The target is a cyclodeaminase/cyclohydrolase family protein from Ligilactobacillus, possibly a single domain of it: MSQTIEEFTADLASAAPTPGGGSTAALVGALSSALGEMVGHIRQDKLDEPRLTELIAEMTVSRTKMISLIQEDESAFETFTAALKLPKETEEQKDKRAAEMLHGLIVAAQPPLQIAQTATKILHQLDEMKEYSSKSLLSDIGSGTALAEAALKASVLNVYENTRMMKDKDQAASLNKITDETLADGLKISESLYPAMQKAARGENV

The starting design is a 71-residue minibinder: SKAEIARLEYQIARLVSLLRFLAWIYQQVEEKIEENPSKALEEELESIEEQIASVMKQIEELVEELEAAMS

Predicted complex (target, then binder):
Amino acid sequence: MSQTIEEFTADLASAAPTPGGGSTAALVGALSSALGEMVGHIRQDKLDEPRLTELIAEMTVSRTKMISLIQEDESAFETFTAALKLPKETEEQKDKRAAEMLHGLIVAAQPPLQIAQTATKILHQLDEMKEYSSKSLLSDIGSGTALAEAALKASVLNVYENTRMMKDKDQAASLNKITDETLADGLKISESLYPAMQKAARGENV
Amino acid sequence: SKAEIARLEYQIARLVSLLRFLAWIYQQVEEKIEENPSKALEEELESIEEQIASVMKQIEELVEELEAAMS
Repeated sequence: MSQTIEEFTADLASAAPTPGGGSTAALVGALSSALGEMVGHIRQDKLDEPRLTELIAEMTVSRTKMISLIQEDESAFETFTAALKLPKETEEQKDKRAAEMLHGLIVAAQPPLQIAQTATKILHQLDEMKEYSSKSLLSDIGSGTALAEAALKASVLNVYENTRMMKDKDQAASLNKITDETLADGLKISESLYPAMQKAARGENV
Repeated sequence: SKAEIARLEYQIARLVSLLRFLAWIYQQVEEKIEENPSKALEEELESIEEQIASVMKQIEELVEELEAAMS
């Protein structure tokens, strides 16, 4: 289901329990990827580079992945909350209610690690896209870099909040390690790329 | 009270987030089992199922508290 930007942000700003940080991180990641695609599309008219065409397509996949994760998240919560309101006066009703709650969760599981992994991939894609950019578009690469870093940092927090609550501490530690590695990979790109783009935006040589 | 209701709703939302994360892990392990079955993966799936059941029980208890606070 699509929402206007006004509707999404109003819901986010309310006391309601959703939407939350996961959907926010995915939206920011989608915006980041869109900026990279914009640069690629503008430059594609000037350049005859097959790799640029591929990179644009790869970033389109990243953007649509982020968008699909938002939509899956919102649908899942609606299904789950509807199940919470089912009758529970009899044991049969309690059993049906529990089954519907579990079904809703399974159908629309939220994969915050996928959001983090996609955000790090977008950072790598932006780092490559800068090589095709004109001087005037490097600020858009920089903006995309800032947004992908924000999406990455926000999404890993959701993973850590969940792993903290897991009873299986070895499993939680394994997931945290993968998450830490994803975070470190993306931040390594961002810590080099963003200052260079900031310099370019100021008219300085990068 | 409005404050107690808000607190319970927030606690439920946090557990729902954990439950959805566990459901996603369940799906990932199921996919791995389908590719390369092993006893270790089956035991991991059972562990996840137990965690899901535990979190579901906690949510049900909080929902009962929420309903009582609202009555």

The target site is mostly helical. Nonpolar stretches around Phe80, Met101 and Leu105, and around Pro112, Met166 and Leu175, lie among charged residues such as Arg97, Glu161 and Asp168. The binder meets them with two helices. Each round edits the best binder so far, called the parent. All structures and outcomes here are a model's predictions, plausible but untested by experiment.

Round 1. What does Phe21Glu + Ala23Tyr + Trp24Gln do in helix 1?

Result: The design ranks far worse. In the parent, Phe21 sits among target Pro112, Val159, Met166 and Leu175, Ala23 meets Ala109, and Trp24 lies against Gln110 and Pro111. The variant cannot be placed reliably, but putting polar groups where rings cover nonpolar surface is a likely cost.

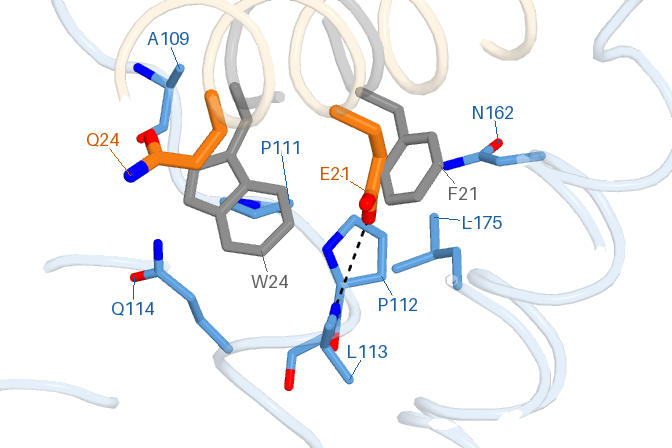
Phe21Glu + Trp24Gln near target Pro111, Pro112 and Leu175, with old side chains gray, new ones orange and target residues blue. In every panel, a dashed line is a polar contact in that particular model; a bond that most other predictions lack is treated as absent in the text.

Round 2. How does Met56Val + Glu60Arg + Glu64Asp fare in helix 2?

Result: The calculation disfavors it, and its position on the target is uncertain. Valine may be too short to replace Met56 against target Met101, while arginine reverses the charge that paired Glu60 with target Arg97. Glu64 only grazes target Lys88.

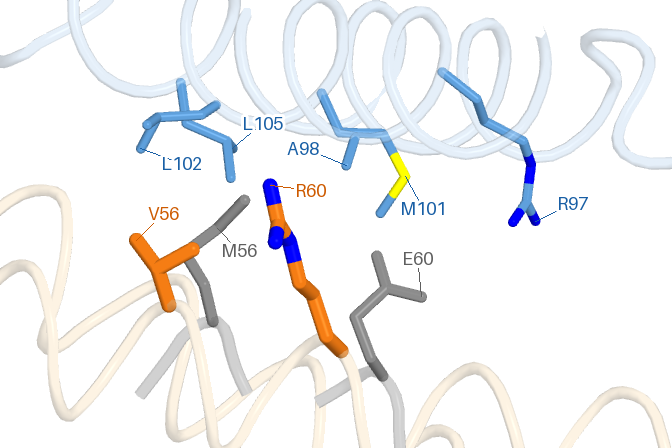
Met56Val + Glu60Arg near target Arg97, Ala98 and Met101.

Round 3. What follows from Val16Phe + Leu19Ile + Phe21Asn?

Result: It is predicted to destabilize the complex greatly, so the starting design remains the parent. There, Val16 and Leu19 both rest on target Phe80. No dependable arrangement emerges for the variant; a polar residue at 21 is again a suspect, though crowding at 16 could contribute.

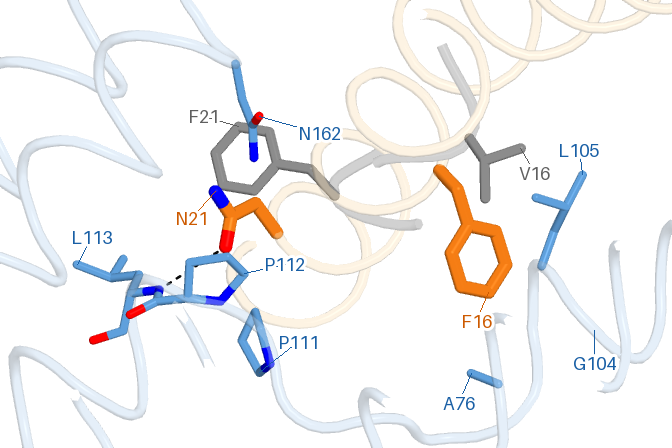
Val16Phe + Phe21Asn near target Ala76, Leu105, Pro112 and Asn162.

Round 4. How does Leu18Phe alone compare?

Result: It ranks better and becomes the parent. Both side chains reach from helix 1 to target Asn162 and Met165, and the broader ring may cover them more fully. Elsewhere, binder Glu9 and Ala13 gain contact with target Pro17, while Ser17 and Ser54 lose hydrogen bonds.

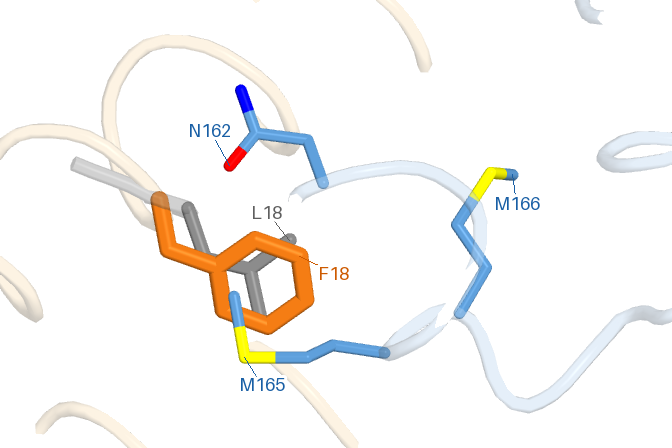
Leu18Phe beside target Asn162, Met165 and Met166.

Round 5. What is the effect of Tyr26Arg + Ser47Ile + Met56Phe?

Result: The set is computed to be favorable and is carried forward. Phe56 keeps the contact with target Met101 and adds Ala98 and Leu102, a nonpolar patch suited to a ring. Ile47 leans on target Asp168, where serine only brushed Lys167. Position 26 has no lasting contact either way, so the helix 2 edits are the likelier contributors.

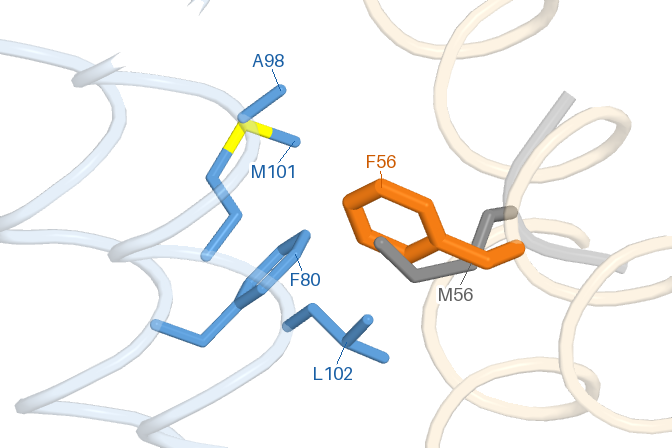
Met56Phe among target Phe80, Ala98, Met101 and Leu102.

Round 6. Where does Ala6Ile + Arg14Met + Phe18Met rank?

Result: Far worse than the parent, with no trustworthy placement. Ala6 and Arg14 hardly reach the target, whereas Phe18 now covers its Asn162, Met165 and Met166. Trading that rigid ring for a flexible chain may hurt, as may removing a positive charge near target Glu161.

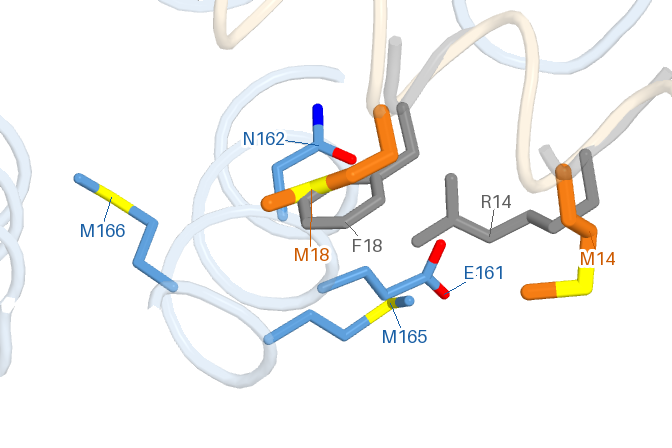
Arg14Met + Phe18Met near target Glu161, Asn162 and Met165.

Round 7. What happens with Val16Ile + Arg20Val + Gln27Glu + Gln51Glu?

Result: The combination is computed to be unfavorable. Val20 touches target Ala109 but gives up arginine's salt bridge to Asp73. Glu51 loses a hydrogen bond to the target's Met165 backbone, plausibly because a carboxylate cannot donate one as an amide can. Ile16 trades target Leu105 for Phe77, and position 27 stays peripheral.

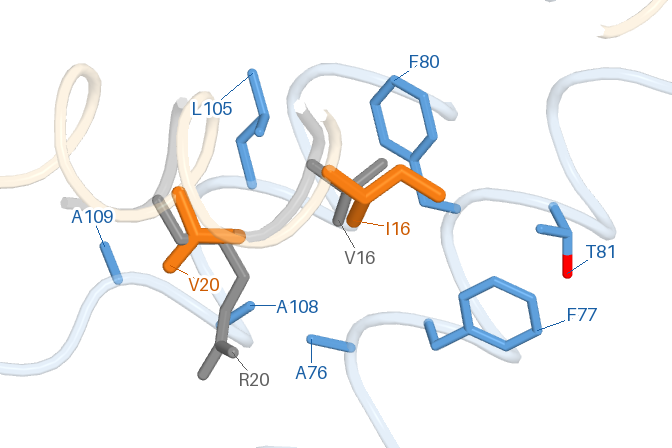
Val16Ile + Arg20Val near target Phe77, Phe80, Leu105 and Ala109.

Round 8. And Arg20Ser + Ile25Val + Gln27Glu + Glu44His?

Result: Favored by the calculation, this becomes the parent. Glu44, in helix 2, held a negative charge near target Asp168; histidine instead hydrogen-bonds to it and lies against Gln171. Ser20, Val25 and Glu27 make only glancing contact. The Asp73 salt bridge disappears here too, so a design can improve without it.

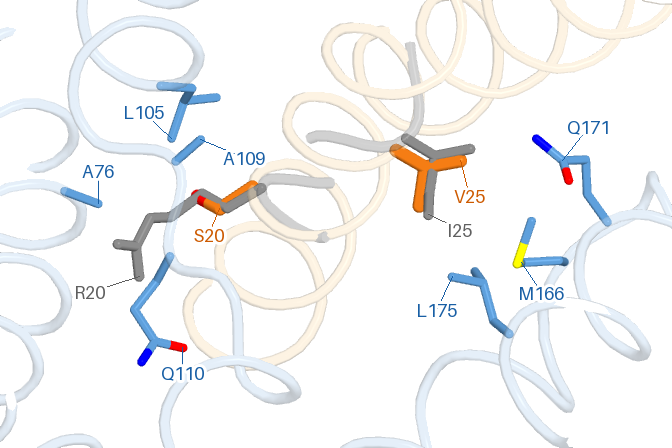
Arg20Ser + Ile25Val near target Leu105, Ala109, Met166 and Gln171.

Round 9. What does the reversal His44Glu do by itself?

Result: It ranks worse, and histidine stays. The hydrogen bond to target Asp168 gives way to neighboring like charges, and added packing by binder Trp24 and Val25 does not compensate. This isolates position 44 as a contributor, probably through both bonding and relief of repulsion.

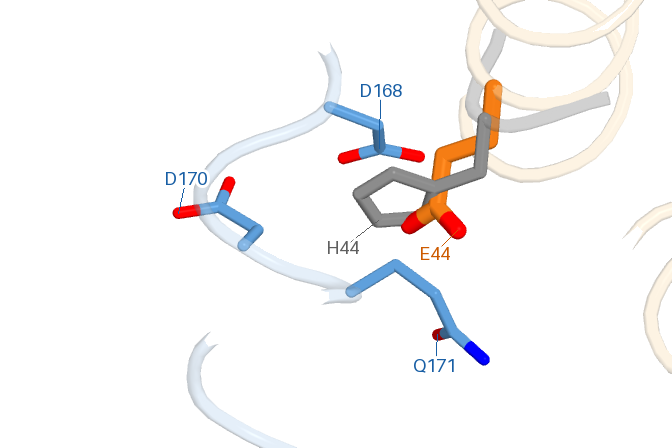
His44Glu beside target Asp168, Asp170 and Gln171.

Round 10. How does Val16Ile fare alone?

Result: The ranking is essentially unchanged, and valine is kept. Isoleucine extends the contact from target Phe80 to Phe77 and Leu105, yet touching more residues brings no clear benefit.

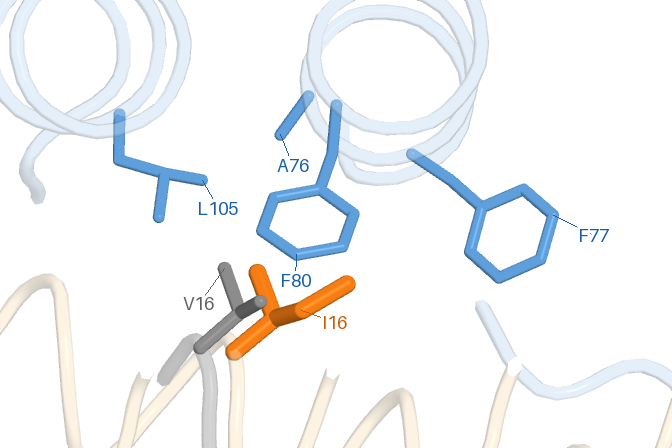
Val16Ile among target Phe77, Phe80 and Leu105.

Round 11. What comes of Phe18Leu + Ile47Ser + Glu67Asp?

Result: The calculation strongly disfavors it. Leu18 retains target Asn162 and Met165 but loses Met166, and Ser47 gives up packing against Lys167 and Asp168. Asp67 preserves the salt bridge to target Lys88. Lost coverage is the likely cause, consistent with the preference for phenylalanine in round 4.

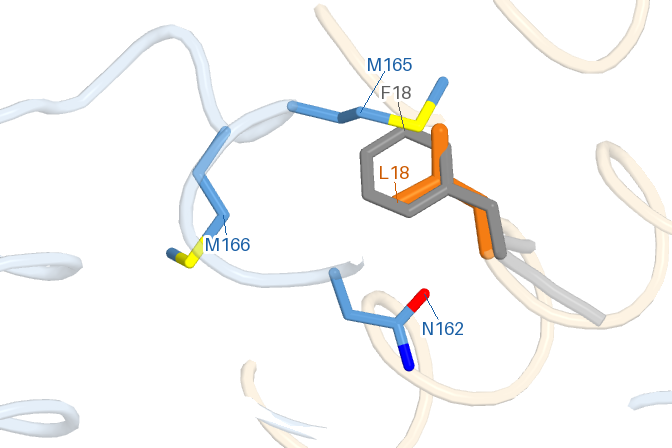
Phe18Leu beside target Asn162, Met165 and Met166.

Round 12. How does Phe21Leu + Ala23Met + Val29Asn + His44Lys compare?

Result: It ranks about level, so the parent stands. Leu21 loses target Leu175 but keeps the ring's other partners, while Met23 adds target Leu102 and Leu105. Lys44 forms a salt bridge with target Asp168, and Asn29 remains marginal. Position 21 seems to tolerate another hydrophobic residue, although gains and losses may cancel.

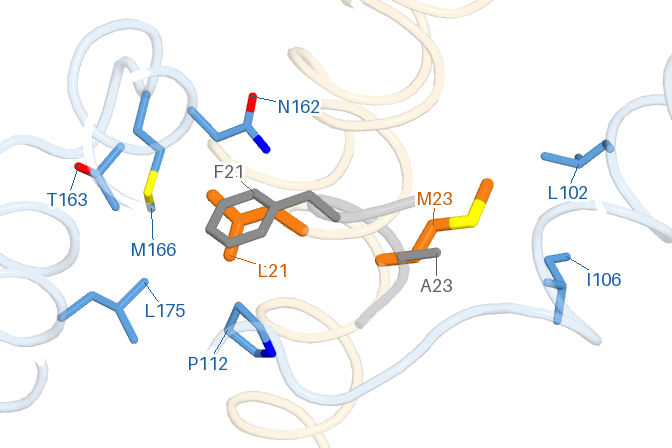
Phe21Leu + Ala23Met near target Leu102, Ile106, Pro112 and Met166.

Round 13. What does Val16Ile + His44Phe + Glu60Arg do?

Result: These edits are predicted to destabilize the complex severely. Val16Ile was neutral alone, which points toward the others. Phe44 cannot hydrogen-bond to target Asp168 and scarcely reaches it. Position 60 skims target Ala98 before and after, so its contacts explain little, though arginine may be repelled by nearby Arg97.

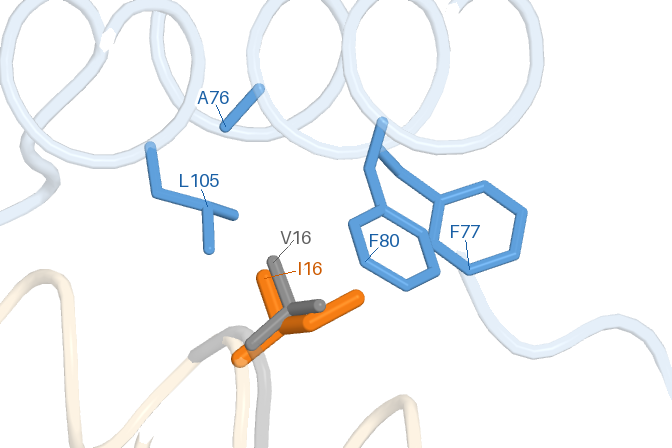
Val16Ile near target Ala76, Phe77, Phe80 and Leu105.

Round 14. What is the effect of Val29Thr in helix 1?

Result: It is computed to be about neutral and is not kept. Threonine hydrogen-bonds to target Gln171, and binder Glu50 gains a salt bridge with Lys167. Such polar pairings may only repay the cost of displacing water.

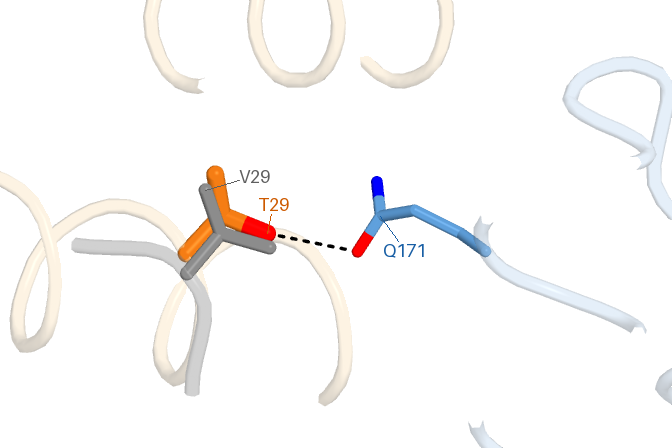
Val29Thr beside target Gln171.

Round 15. How does Leu19Ala + Ile48Thr + Glu60Asp fare?

Result: It is predicted to stabilize the complex and is adopted. The shorter Asp60 forms a salt bridge with target Arg97 that the parent's glutamate no longer makes. Ala19 largely withdraws from target Leu105, which binder Phe56 now reaches while leaving Ala98. Thr48 has no consistent target contact. Charge pairing and repacking may both help, but neither is isolated.

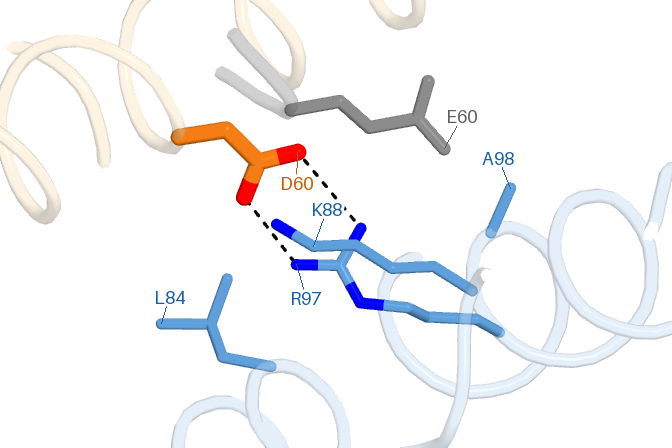
Glu60Asp near target Lys88, Arg97 and Ala98.

The round 15 design is the best overall and ranks far better than the start: SKAEIARLEYQIARLVSFASFLAWVREQVEEKIEENPSKALEEHLEITEEQIASVFKQIDELVEELEAAMS

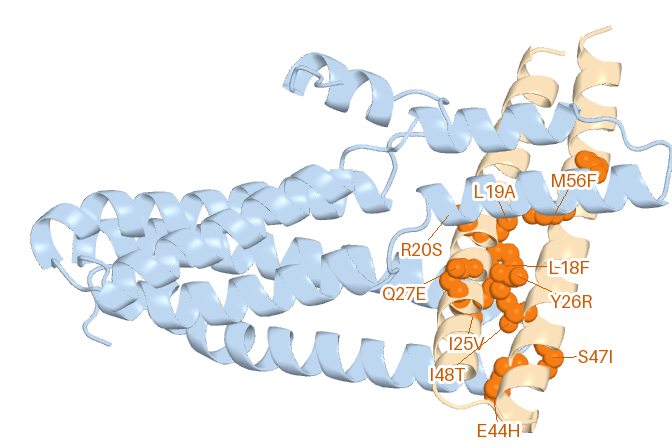
The final complex, with the target pale blue, the binder pale orange and side chains that differ from the start as orange spheres.

Against this target, the predictions favor broad nonpolar coverage. On binder helix 1, that means phenylalanine at 18 over target Asn162 and Met165, and a sizable hydrophobic residue at 21 against Pro112 and Met166. Trp24 lies over target Pro111 and Leu175, and either valine or isoleucine serves at 16 against Phe80. On helix 2, the favored designs place Phe56 against target Met101 and Leu102, Ile47 against Lys167 and Asp168, and Gln51 where it can hydrogen-bond to the target backbone. The evidence for positions 21, 24, 47, 51 and 56 comes only from combined edits.

Around that core, the predictions favor matching the target's charges: histidine, or possibly lysine, at 44 facing Asp168, and an acid at 60 facing Arg97. They argue against leucine at 18 and glutamate at 44 and, less directly, against polar residues at 21, phenylalanine at 44 and arginine at 60.